# Mutating an antibody Fv against chum salmon cystatin

The target is cystatin from Oncorhynchus keta: GLVGGPMDANMNDQGTRDALQFAVVEHNKKTNDMFVRQVAKVVNAQKQVVSGMKYIFTVQMGRTPCRKGGVEKICSVHKDPQMAVPYKCTFEVWSRPWMSDIQMVKNQCES

The starting Fv, numbered sequentially along each chain: VH: QVQLVQSGAEVKKPGASVKVSCKAFGYTFTYYNMHWVRQAPGQGLEWVGWIYPPEDKTNYAQKFQGRVTMTRDTSISTAYMELSRLRSDDTAVYYCARFNLVFRKLDIWGQGTMVTVSS VL: DIQMTQSPSSVSASVGDRVTIACRASESDSNYLNWYQQRPGKAPQLLIYAADSLQSGVPSRFSGSGSGTDFTLTINSLQPEDFATYYCQQLYGGLWTFGGGTKLEIK

All structures and binding outcomes here are computed predictions, and none comes from an experiment.

## 1. Heavy L101R

Predicted engagement of the target drops sharply with heavy L101R. In the parent, this CDR-H3 leucine nestles against target P97, S100, D101 and I102. The mutant cannot be placed reliably, so its contacts are unknown. A long, charged side chain probably fits poorly where a compact hydrophobic one sat, even with acidic target D101 nearby. The leucine stays.

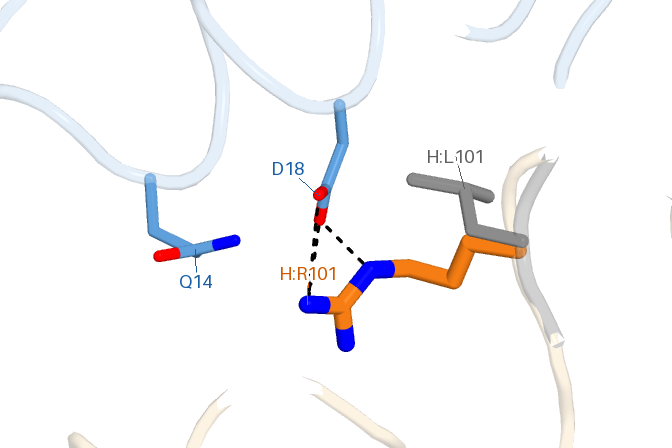
Heavy L101R, with the parent overlaid on the new pose, shows the old side chain in gray, the new one in orange, and target Q14 and D18 in blue. Each close-up shows one of several predicted models, with close polar atoms joined by dashes; the description keeps to bonds found in a majority of the models.

## 2. Light G93R

Light G93R is predicted to bind more tightly than the parent. Neither glycine nor arginine at this CDR-L3 position makes a lasting contact with the target, although heavy F103 now rests against target E72. Replacing glycine restricts a backbone, so an indirect effect on loop shape is plausible, but the contacts do not establish the cause. This mutant becomes the parent.

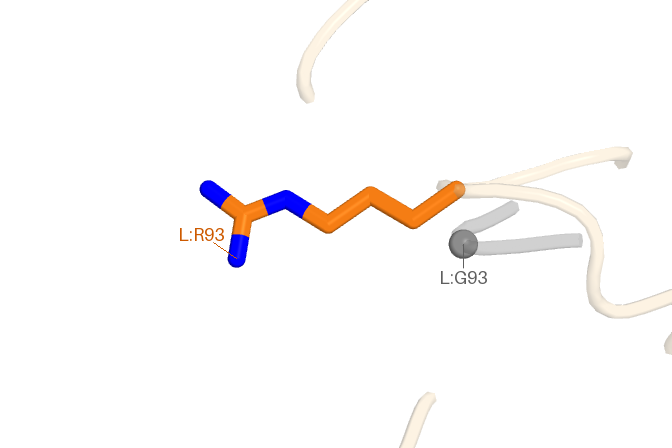
Light G93R is shown with no target residue close enough to draw.

## 3. Heavy K57L

Compared with the parent, heavy K57L gives looser predicted binding. Lysine and leucine both lie against target W98 from this CDR-H2 position. Elsewhere, heavy H35 gains a hydrogen bond to target S100, heavy W50 gains one to the target W98 backbone, and heavy F103 shifts from target E72 to V71. These changes do not readily explain the decline, and they show that extra hydrogen bonds need not improve a design. Lysine is kept.

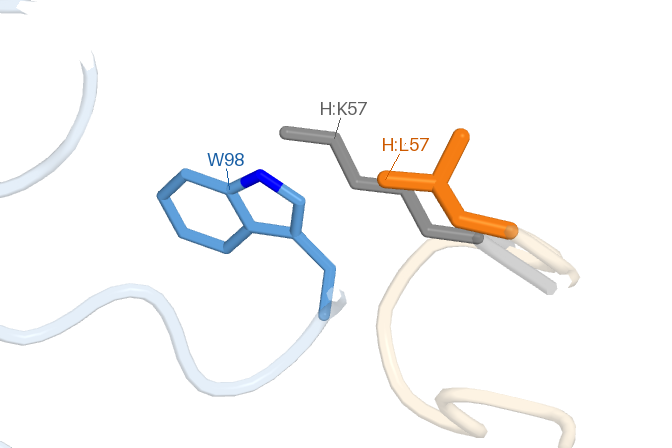
Heavy K57L is shown beside target W98.

## 4. Light W96I

Modelled engagement holds about steady with light W96I. The CDR-L3 tryptophan touches target S100, whereas the smaller isoleucine has no consistent partner. Heavy W50 also loses its packing against target W98, while light Y32 gains a hydrogen bond to target K29. Either these changes offset each other or the light-chain tryptophan contributes little. The mutation is not carried forward.

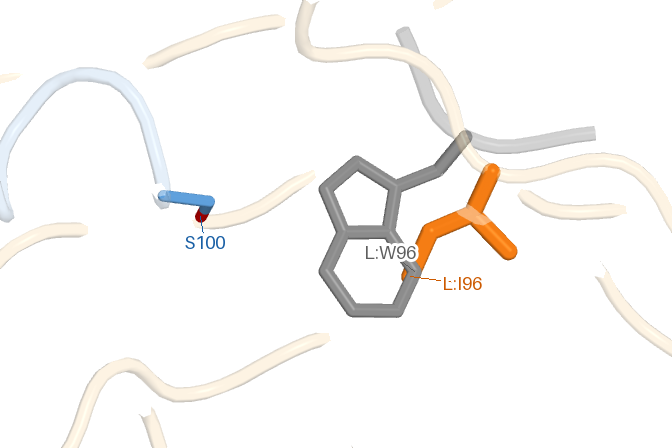
Light W96I is shown with target S100.

## 5. Light S56Y

Light S56Y is probably indistinguishable from the parent in predicted binding. The CDR-L2 serine has no stable contact, while tyrosine reaches target K73. However, target E72 loses both its salt bridge with heavy K105 and its contact with heavy F103, and heavy W50 trades packing on target W98 for a hydrogen bond to its backbone. The added reach may simply be cancelled by the losses. The parent stands.

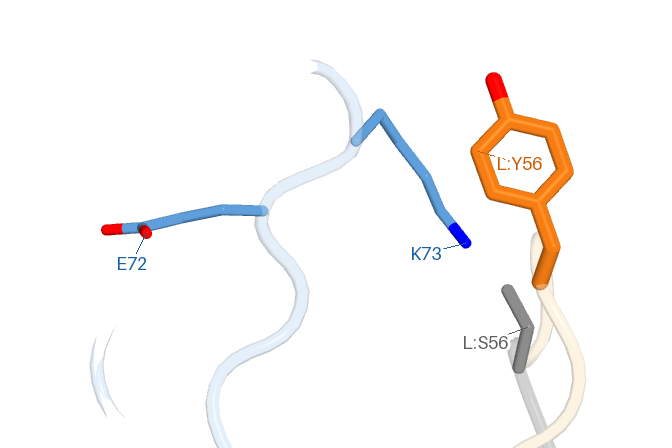
Light S56Y is shown with target E72 and K73.

## 6. Heavy F103Y

Relative to the parent, heavy F103Y produces tighter computed binding. The CDR-H3 phenylalanine sits against target V25 and E72. Tyrosine keeps the V25 contact and forms hydrogen bonds to target Q21, on the same helix, and to E72, in a loop. Light Y49 gives up its own hydrogen bond to target E72.

This patch mixes hydrophobic and polar groups, so it likely suits a ring that can still pack while offering a hydroxyl. Heavy F103Y joins light G93R in the parent.

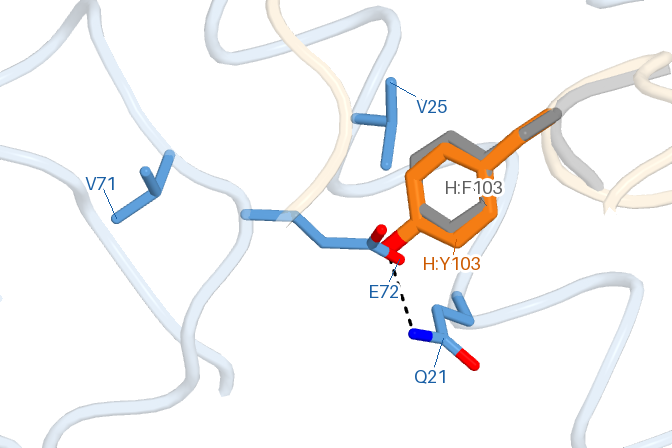
Heavy F103Y is shown among target Q21, V25, V71 and E72.

## 7. Heavy R104Y

Predicted engagement falls steeply with heavy R104Y. The CDR-H3 arginine lies along target I102 and hydrogen bonds to its backbone, but the mutant yields no trustworthy pose. A rigid ring presumably cannot reproduce the way flexible arginine delivers a hydrogen bond donor to this strand. Arginine is retained.

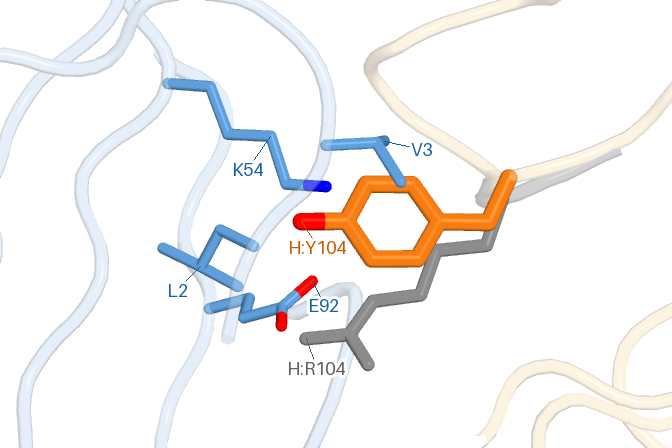
Heavy R104Y is shown with the parent overlaid on the new pose, alongside target L2, V3, K54 and E92.

## 8. Light D52S

Light D52S is expected to bind about as well as the parent. Neither residue at this CDR-L2 position holds on to the target. Heavy R104 exchanges packing against target I102 for a salt bridge with target D101, and framework residue light Y49 gains packing and a hydrogen bond with target E72. The rearrangement brings no evident advantage, and aspartate stays.

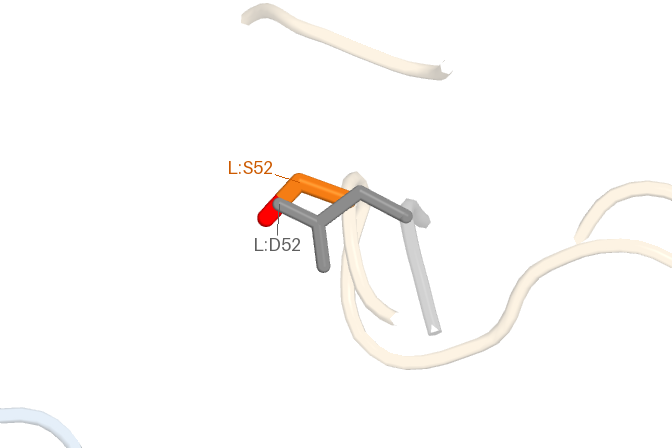
Light D52S is shown with no target residue within drawing distance.

## 9. Heavy L101P

Against the parent, heavy L101P gives far looser predicted binding. Leucine's fit against target P97, S100, D101 and I102 gives way to a pose too uncertain to interpret. Proline has less reach, lacks a backbone NH and may distort CDR-H3. Since arginine also fares badly here, leucine's shape seems to matter as well as its lack of charge. The parent is unchanged.

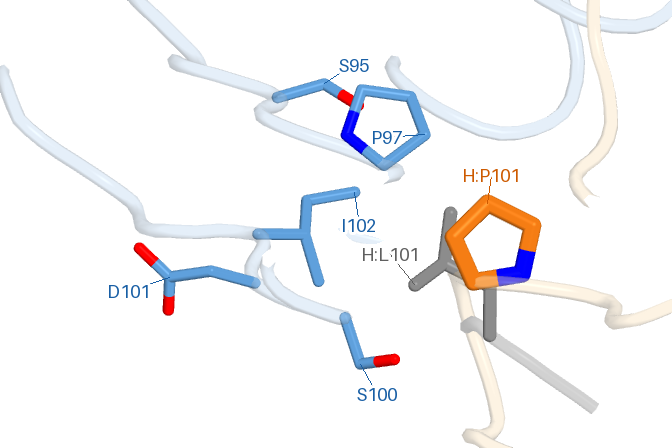
Heavy L101P is shown with target S95, P97, S100, D101 and I102.

## 10. Heavy V102W

Modelled engagement weakens greatly with heavy V102W. The CDR-H3 valine tucks against D18, Q21 and F22 on the target helix. No dependable pose emerges for the mutant, and a reasonable inference is that tryptophan is too bulky for the space valine fills. Valine remains.

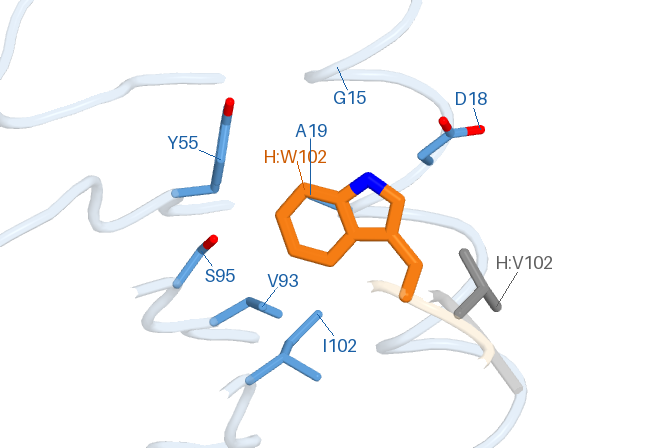
Heavy V102W is shown with target residues including D18, A19, Y55 and I102.

## 11. Heavy K57M

Heavy K57M comes out roughly level with the parent in predicted binding. Methionine preserves lysine's contact with target W98. Light S53 and L54 also pick up target G70, with L54 making a hydrogen bond between backbones.

Because methionine is tolerated where leucine is not, this position may prefer a long, unbranched side chain, with the positive charge being optional. The parent keeps lysine.

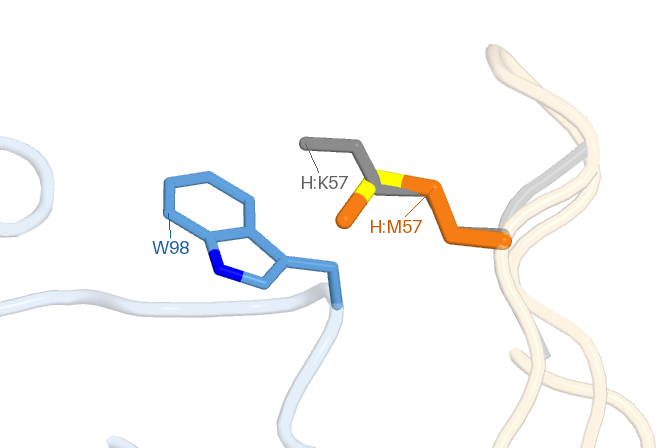
Heavy K57M is shown next to target W98.

## 12. Heavy W50Y

Compared with the parent, heavy W50Y produces slightly tighter predicted binding. The CDR-H2 tryptophan hydrogen bonds to the target W98 backbone and leans on target M99 and S100. Tyrosine keeps that backbone bond, packs against target W98 and S100, and adds a hydrogen bond to S100. Light Y32 loses its hydrogen bond to target E26. The smaller ring may fit this target loop a little better, and the mutation is carried forward.

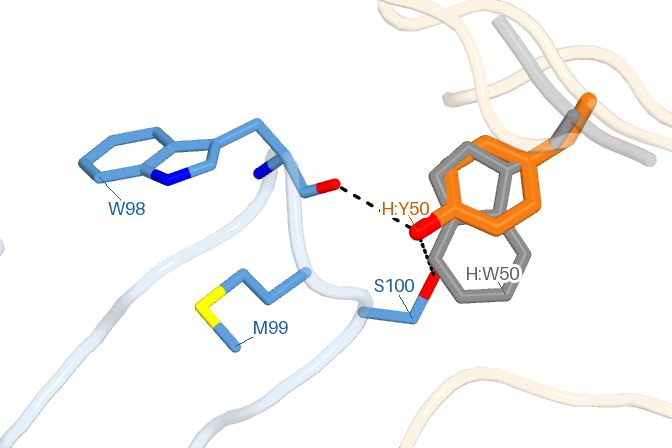
Heavy W50Y is shown with target W98, M99 and S100.

## 13. Heavy L101Y

Computed engagement declines severely with heavy L101Y. Tyrosine still touches target I102 and adds a hydrogen bond to target S95, but gives up leucine's packing against target P97, S100 and D101. Packing is also lost between heavy Y50 and target W98, and between heavy R104 and target I102. Together with arginine and proline, this suggests a site closely matched to leucine, which stays.

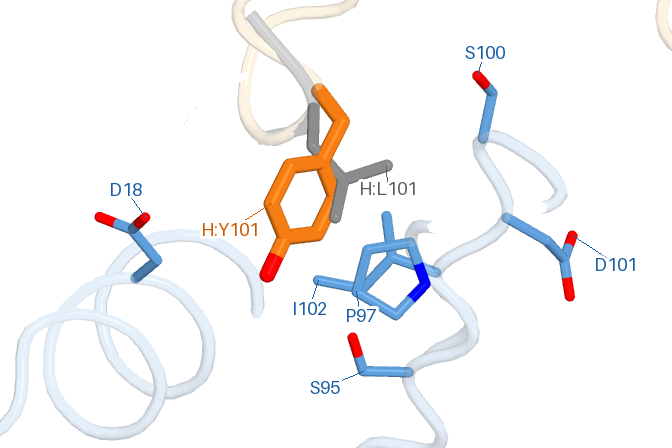
Heavy L101Y is shown with target D18, S95, P97, S100, D101 and I102.

## 14. Heavy Y50I

Heavy Y50I is predicted to bind much like the parent. Isoleucine lacks tyrosine's hydrogen bonds but lies against target W98, M99 and S100. Heavy H35 now hydrogen bonds to target S100, heavy N59 touches target M99, and light Y32 regains its bond to target E26. Meanwhile, heavy L101 loses target P97 and D101, and heavy V102 loses target F22. Tyrosine's hydrogen bonds therefore look replaceable, perhaps because neighbours compensate. The parent keeps tyrosine.

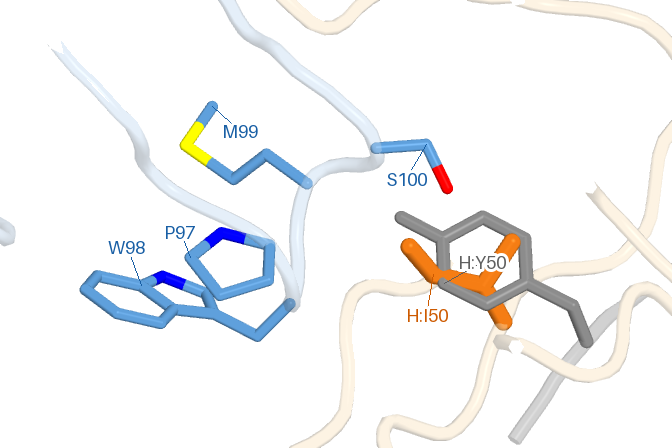
Heavy Y50I is shown with target P97, W98, M99 and S100.

## The final design and what the target favors

The best design carries light G93R, heavy F103Y and heavy W50Y, and its predicted binding is far better than that of the starting Fv.

Its sequence: VH: QVQLVQSGAEVKKPGASVKVSCKAFGYTFTYYNMHWVRQAPGQGLEWVGYIYPPEDKTNYAQKFQGRVTMTRDTSISTAYMELSRLRSDDTAVYYCARFNLVYRKLDIWGQGTMVTVSS VL: DIQMTQSPSSVSASVGDRVTIACRASESDSNYLNWYQQRPGKAPQLLIYAADSLQSGVPSRFSGSGSGTDFTLTINSLQPEDFATYYCQQLYRGLWTFGGGTKLEIK

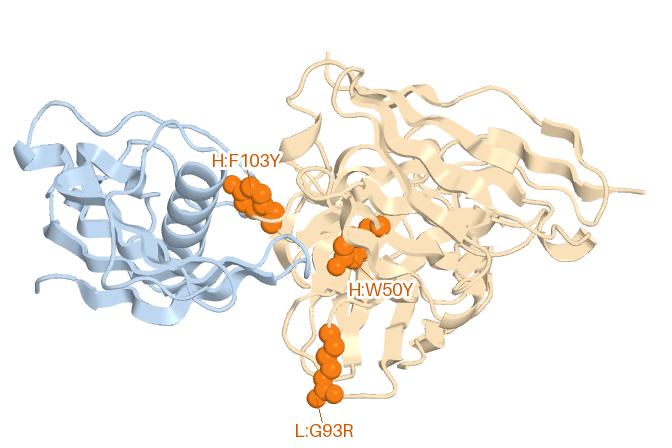
The whole final complex is shown with the target in pale blue, the Fv in pale orange and the mutated side chains as orange spheres.

The predictions favor an interface built around CDR-H3. They call for leucine at heavy 101 against target P97 and S100 to I102, a compact valine at heavy 102 against the target helix, and tyrosine at heavy 103 to pack on target V25 and E72 and hydrogen bond to Q21. Heavy R104 holds the target I102 backbone, while heavy K105, never mutated here, pairs with target E72.

Around target W98, they favor tyrosine slightly over tryptophan at heavy 50, accept isoleucine there, and prefer unbranched lysine or methionine to leucine at heavy 57. Arginine at light 93 appears to help indirectly.

They argue most strongly against arginine, proline or tyrosine at heavy 101, tryptophan at heavy 102 and tyrosine at heavy 104. In this loop, the favored move preserves the existing shape and adds a polar group where the target has a partner for it.